# Editing a minibinder against thioredoxin

The target is thioredoxin from Leptolyngbyaceae.

Target sequence: MQSAIDHKDFQQEVLQSAIPVVVHFWAPWCGLCRMIEPHLNSLAHEFGTGLKLVGINADDNLHLASNYQIRDLPTVLIFEQGKLLRRIDQLHRKEELPRLLKDALQPLAVES

Starting binder sequence: DEEEEEEEFSEEEVEEIFKELREALKKNINSKDPFKKFLVRRILIILKKEKEFEDKEDRRNYVKLGKRIIKELKQ

The predicted pose of the binder on its target:
């Protein structure tokens, strides 16, 4: 469940979120970004109400992308309680993403 | 049946925007400002794709991004 947001919504939707937020920076010209989107949606769905997934078009949000030093796309940031927990970038293949997300989200999935 | 909002860029407009992008690149390539460095990287991507624009929607998106970058660098 990936919601599209921009820099005006970032404070409210990401930094002030009560649950962890996976932020996907993408751009229209980024083919790999489109390829990983189903994986992100599947993972967010697996976590249910315990995880929020948002997408940010880096081309429309230049200041926000600059503030987080978005150099390569896709870049996935994981926030908890307003703090950046993990950065996933430099992806070469979509198949790398599930493991990296699992490793990053494992501490958040403490519930048994 | 008339579309007013989504302007197509003429070949002359595209050439002018790319010319401005090259000038902006040259002017800012050695900037130490983090935002300008980020924008320069975006300019390089756009310029690399310049001759690969076969899809009109992709071309329009890159040209629009280019104009936005030029505006940011003029501030």

All structures and binding outcomes here are computed predictions, and none has been checked by experiment.

## Round 1: Y62M

Y62M, in binder helix 3, is predicted to strengthen binding. Both tyrosine and methionine rest against target Trp29, but with methionine present, binder Asp58 reaches that ring too. A slimmer, flexible side chain may let the helix settle around the tryptophan. This variant becomes the parent sequence, the best design so far and the basis for further edits.

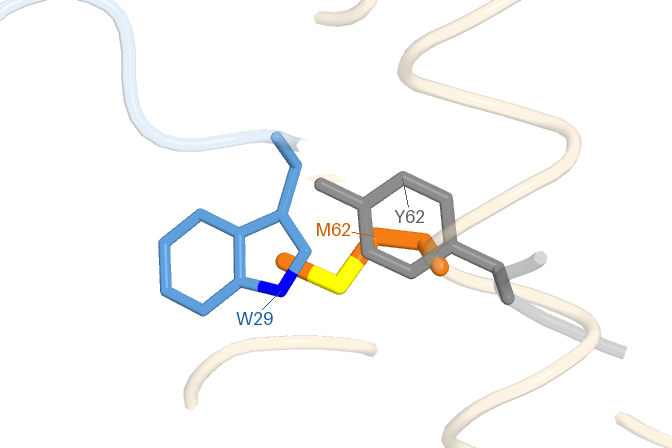
Y62M beside target Trp29, with the old side chain in gray, the new one in orange and the target in blue. In every panel, a dashed line is a polar contact in that particular model; a bond that most other predictions lack is treated as absent in the text.

## Round 2: F35Y, R42Q and I45M

Together, the helix 2 edits F35Y, R42Q and I45M are predicted to boost binding greatly. Binder Tyr35 covers target Leu62, His63 and Ser66, as phenylalanine did. Position 42 stays marginal: arginine skims target Ala58, Ile70, Arg71 and Leu73, and glutamine only Ile70. Binder Ile45 merely grazes target Arg71 in the parent sequence, whereas Met45 lies against Trp29.

Extra nonpolar contact with the tryptophan could help, as could removing a positive charge near target Arg71, but no edit can be credited alone. All three are carried forward.

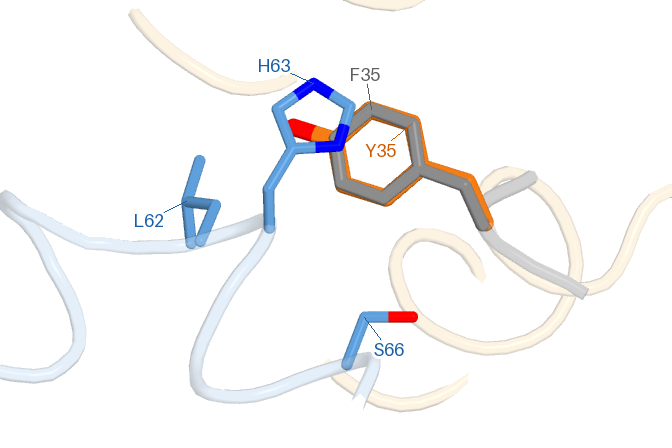
F35Y with target Leu62, His63 and Ser66.

## Round 3: M62F

M62F scores about level with the parent sequence. Phenylalanine takes over the contact with target Trp29, and binder Arg68 gains packing against target Asp59. Position 62 can apparently accommodate a ring, so tyrosine's earlier disadvantage may lie in its hydroxyl. Met62 stays.

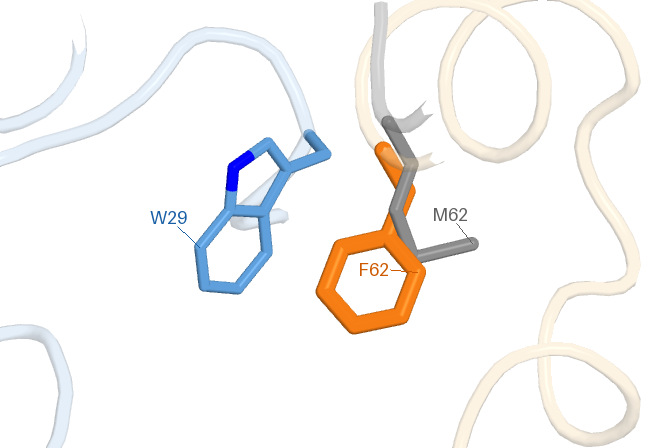
M62F next to target Trp29.

## Round 4: R68N

With R68N in helix 3, the design is expected to be a weaker binder. Arginine donates a hydrogen bond to the backbone of target Asp59, forms a salt bridge with Asp60, and leans on Asp60 and Leu62. Asparagine only brushes Asp59, probably because it lacks the reach and positive charge that suit this acidic patch. The edit is dropped.

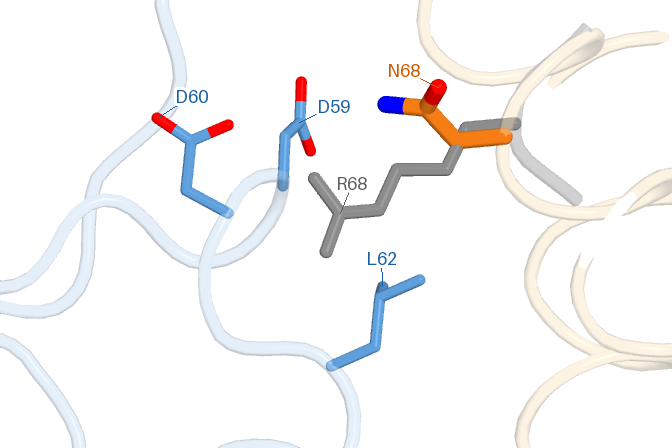
R68N with target Asp59, Asp60 and Leu62.

## Round 5: F38Y

F38Y, in helix 2, leaves predicted binding essentially unchanged. Phenylalanine sits against target Leu62, Ala65 and Ser66, while tyrosine keeps Ala65 and Ser66 and trades Leu62 for Ile70. Either ring seems to cover this largely nonpolar surface adequately. The parent sequence keeps Phe38.

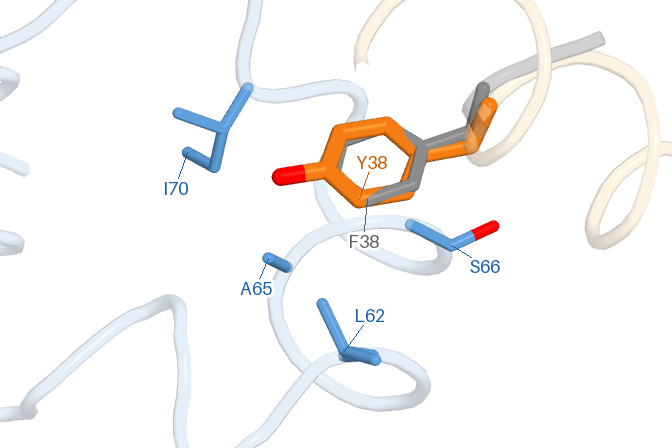
F38Y among target Leu62, Ala65, Ser66 and Ile70.

## Round 6: D58E

The helix 3 edit D58E is predicted to diminish binding. Glutamate still touches target Trp29 but loses the salt bridge that aspartate makes with target Arg34. Since the charge is the same, the likely cause is geometry: an extra methylene group can carry the carboxylate out of position. Asp58 is retained.

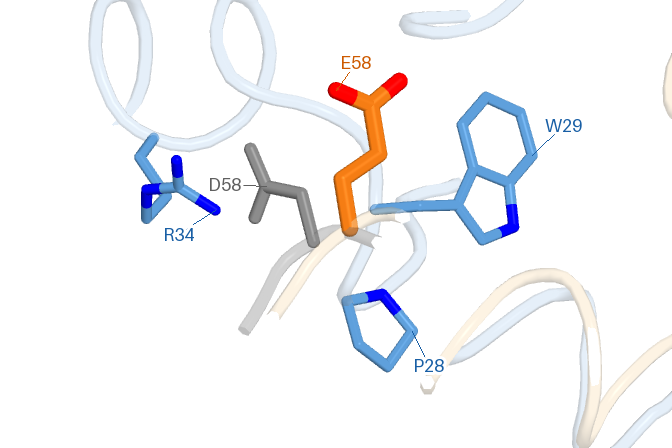
D58E near target Pro28, Trp29 and Arg34.

## Round 7: F38K

F38K scores far below the parent sequence. The variant cannot be placed reliably on the target, so the lysine's contacts are unknown. Plausibly, a charged, flexible chain is a poor substitute for a ring covering target Leu62, Ala65 and Ser66, since burying a charge means stripping away its water. Phe38 remains.

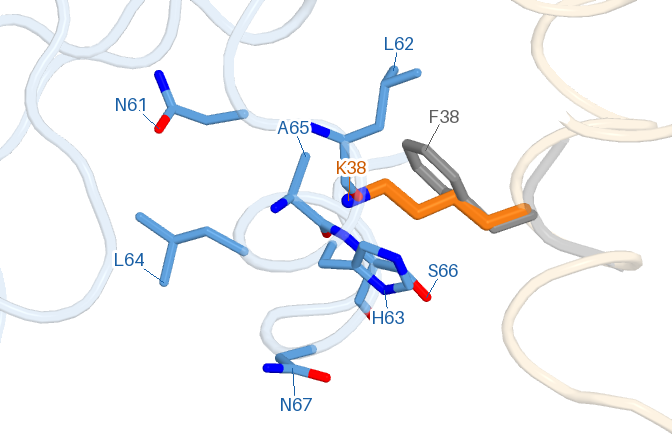
F38K laid onto the parent sequence's pose, with target Asn61, Leu62, His63, Leu64, Ala65, Ser66 and Asn67.

## Round 8: M62W

M62W is predicted to weaken binding. The new tryptophan still meets target Trp29, but binder Asp58 loses both its contact with that ring and its salt bridge to target Arg34. At binder position 62, methionine and phenylalanine fare alike, while tyrosine and tryptophan each trail methionine. The larger side chains may disturb Asp58, one helical turn away. Met62 is kept.

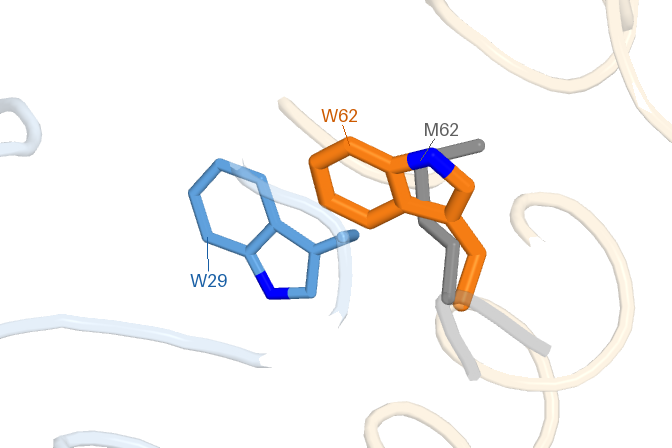
M62W beside target Trp29.

## Round 9: A24L, F53L and R68K

Combining A24L, F53L and R68K gives what is expected to be a stronger binder. Position 24, in helix 1, makes no lasting target contact before or after. In a binder loop, Leu53 just reaches target Trp29, where Phe53 had no stable contact. Lys68 preserves arginine's hydrogen bond to the target Asp59 backbone and its salt bridge with Asp60, though not its packing on Asp60 and Leu62.

These contacts do not clearly explain the gain, and the edits' contributions cannot be separated. All three enter the parent sequence.

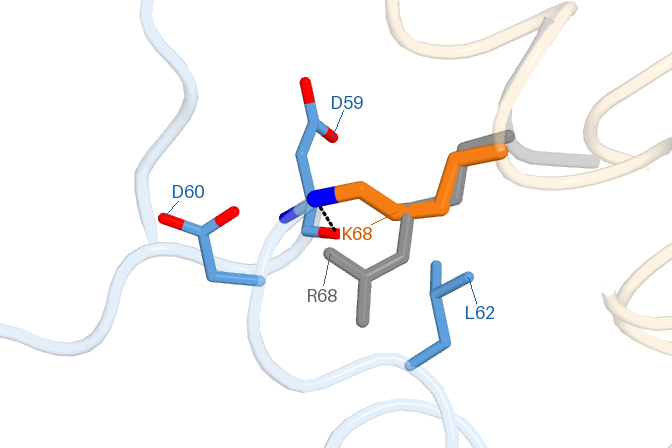
R68K with target Asp59, Asp60 and Leu62.

## Round 10: D1N, N28Y and N61Y

D1N, N28Y and N61Y together are predicted to weaken binding sharply. Binder positions 1, at the chain's start, and 28, in helix 1, have no persistent target contact in either form. In helix 3, Tyr61 keeps asparagine's contacts with target Pro28 and Trp29 and adds packing and a hydrogen bond to Asp59.

Meanwhile, binder Asp58 loses its hold on target Trp29 and Arg34, and binder Leu65 comes away from Trp29. The tyrosine may gain its contacts at its neighbors' expense, although the other edits could also contribute. None is kept.

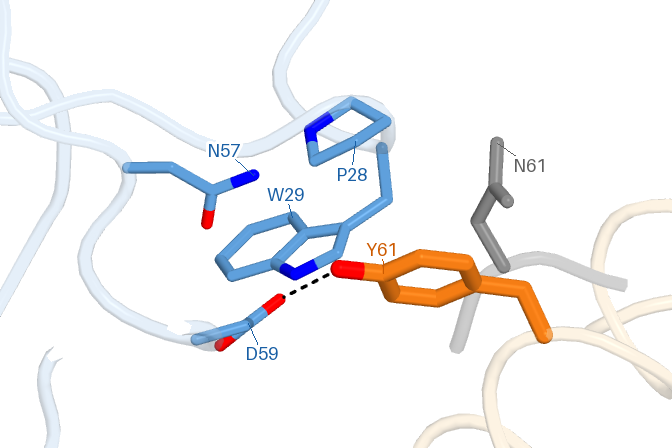
N61Y with target Pro28, Trp29, Asn57 and Asp59.

## Round 11: Y35V, R41N and L65A

The variant with Y35V, R41N and L65A is expected to be a much weaker binder. In the parent sequence, Tyr35 covers target Leu62, His63 and Ser66, Arg41 lies against target Arg71 despite their like charges, and Leu65 touches target Trp29 and Asp59. With all three shortened, no dependable bound arrangement emerges. Lost packing on helices 2 and 3 probably outweighs any relief from charge repulsion, but the individual effects are unknown. The set is discarded.

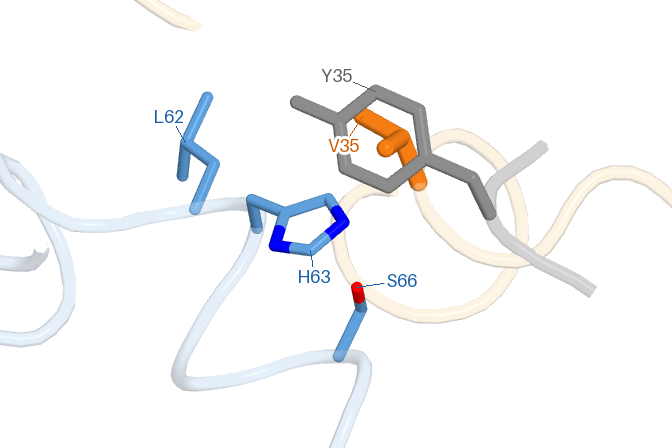
Y35V with target Leu62, His63 and Ser66.

## Round 12: N61R

N61R scores below the parent sequence. Arginine maintains the contacts with target Pro28 and Trp29 and adds a hydrogen bond to the Pro28 backbone. However, it brings positive charge close to target Arg34, and binder Lys68 loses its hydrogen bond to the target Asp59 backbone. As in round 10, a larger residue here accompanies losses elsewhere on helix 3, suggesting that compact asparagine fits better. Binder Asn61 stays.

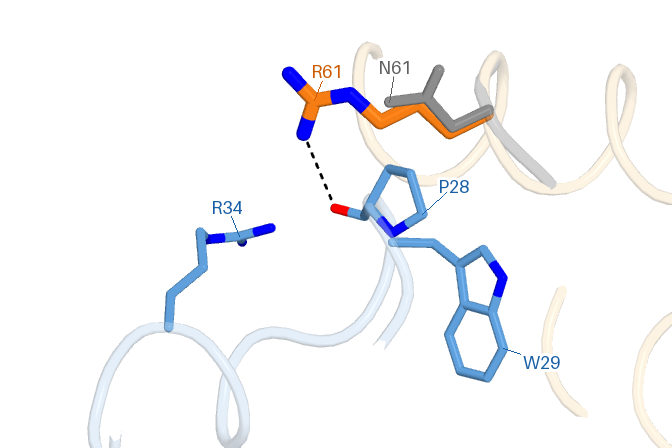
N61R near target Pro28, Trp29 and Arg34.

## Round 13: Y35R, F38I and E72M

Y35R, F38I and E72M are jointly predicted to diminish binding severely. The modelled complex is too uncertain to assign new contacts. The edits remove both rings that cover the target helix from Leu62 to Ser66, whereas binder Glu72, in helix 3, only skims target Leu62 and His63 in the parent sequence. Losing the rings is thus the likelier cause, though this round cannot establish it. The parent sequence stands.

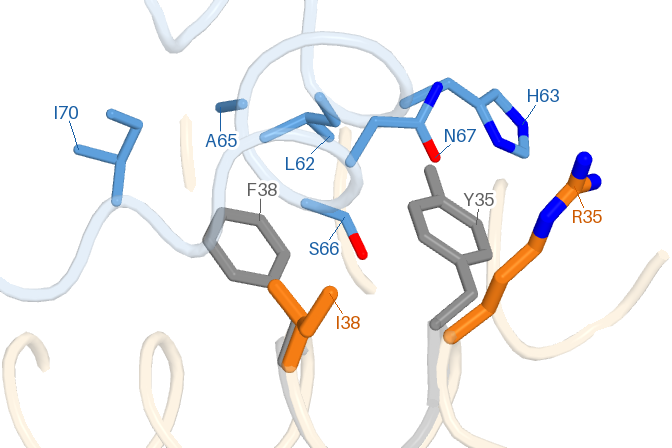
F38I and Y35R laid onto the parent sequence's pose, with target Leu62, His63, Ala65, Ser66, Asn67 and Ile70.

## Round 14: E8V

E8V makes no appreciable difference to predicted binding. Neither glutamate nor valine at this binder loop position engages the target consistently, which may be why such different side chains fare alike. The edit is not adopted.

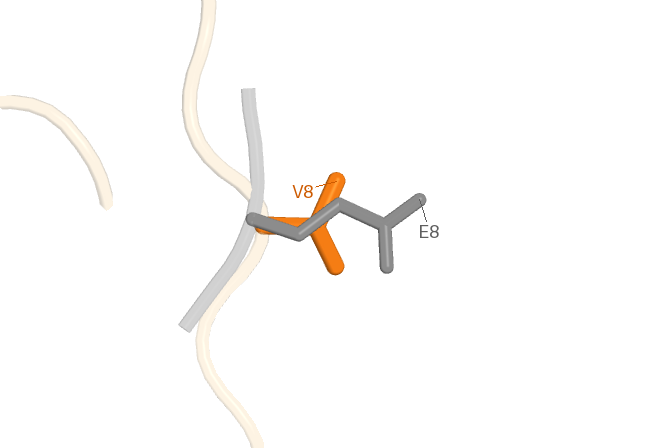
E8V, with no target residue close enough to be drawn.

## Round 15: E13K

With E13K in helix 1, the design is expected to bind about as well as the parent sequence. Neither side chain holds a contact with the target. Binder Lys68 does lose its hydrogen bond to the target Asp59 backbone, which cautions against blaming round 12 on that bond alone. Glu13 is retained.

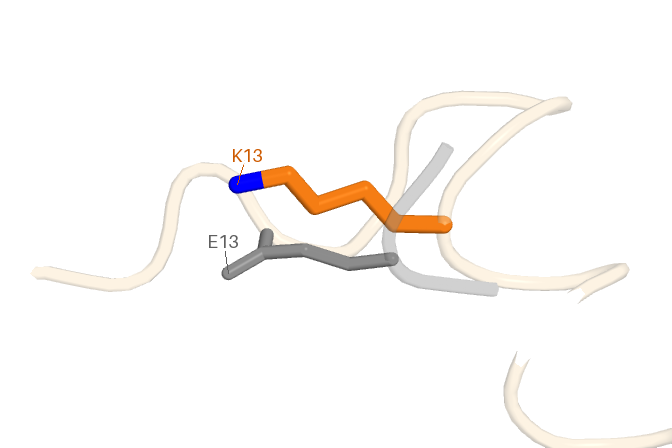
E13K, with no target residue near enough to show.

## Round 16: Y35W, M45S and E72I

The combination of Y35W, M45S and E72I is predicted to weaken binding. Trp35 covers target Leu62, His63 and Ser66 as tyrosine does, and position 72 stays peripheral, with isoleucine just brushing target Leu62. Small, polar Ser45 gives up methionine's contact with target Trp29. That loss is a plausible cause, but it is not tested alone. These edits are left behind.

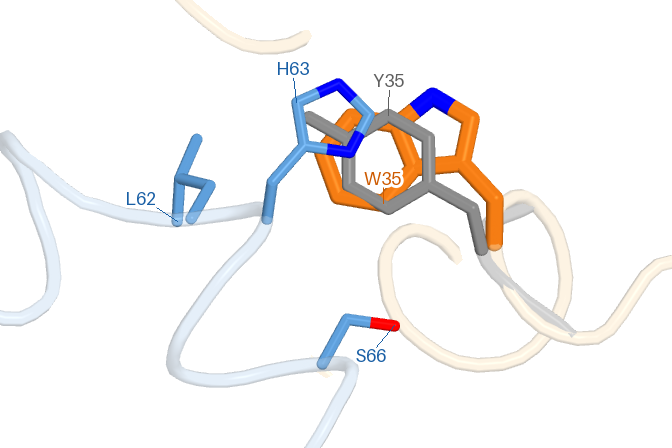
Y35W with target Leu62, His63 and Ser66.

## The final design

The best design is the parent sequence from round 9, carrying A24L, F35Y, R42Q, I45M, F53L, Y62M and R68K. It scores far above the starting binder, and its interface is predicted with confidence.

Final sequence: DEEEEEEEFSEEEVEEIFKELRELLKKNINSKDPYKKFLVRQILMILKKEKELEDKEDRRNMVKLGKKIIKELKQ

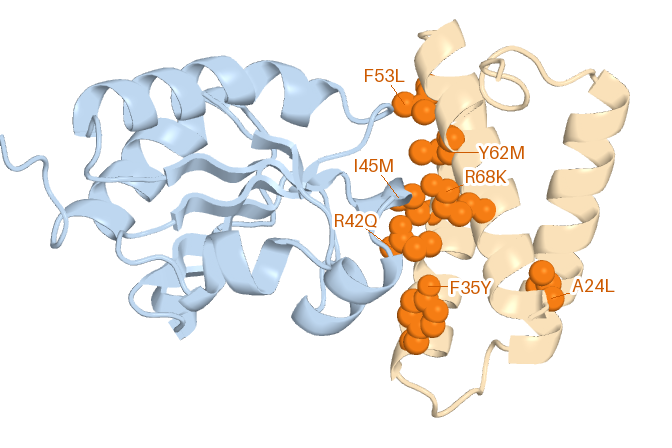
The whole final complex, with the target in pale blue, the binder in pale orange and side chains that differ from the start as orange spheres.

## What this target wants from a binder

The predictions favor surrounding target Trp29, here with binder Met45, Lys49, Asp58, Asn61, Met62 and Leu65. Position 62 suits a moderately sized nonpolar residue, methionine or phenylalanine, and position 61 does best with compact asparagine. Substantial nonpolar side chains also appear useful at 45 and 65, though that evidence comes only from combined edits.

On the target helix bearing Leu62 and Ser66, the predictions favor aromatic rings at binder positions 35 and 38. Phenylalanine and tyrosine serve about equally at 38, while the case for a ring at 35 rests on grouped edits. For charge pairing, they favor aspartate at binder position 58 opposite target Arg34, and a long, positive lysine or arginine at 68 opposite target Asp59 and Asp60.

The changes to avoid, by these predictions, are lysine at 38, glutamate at 58, bulky residues at 61, tyrosine or tryptophan at 62, and a short, neutral residue at 68. Judge any new contact together with what the neighboring residues lose.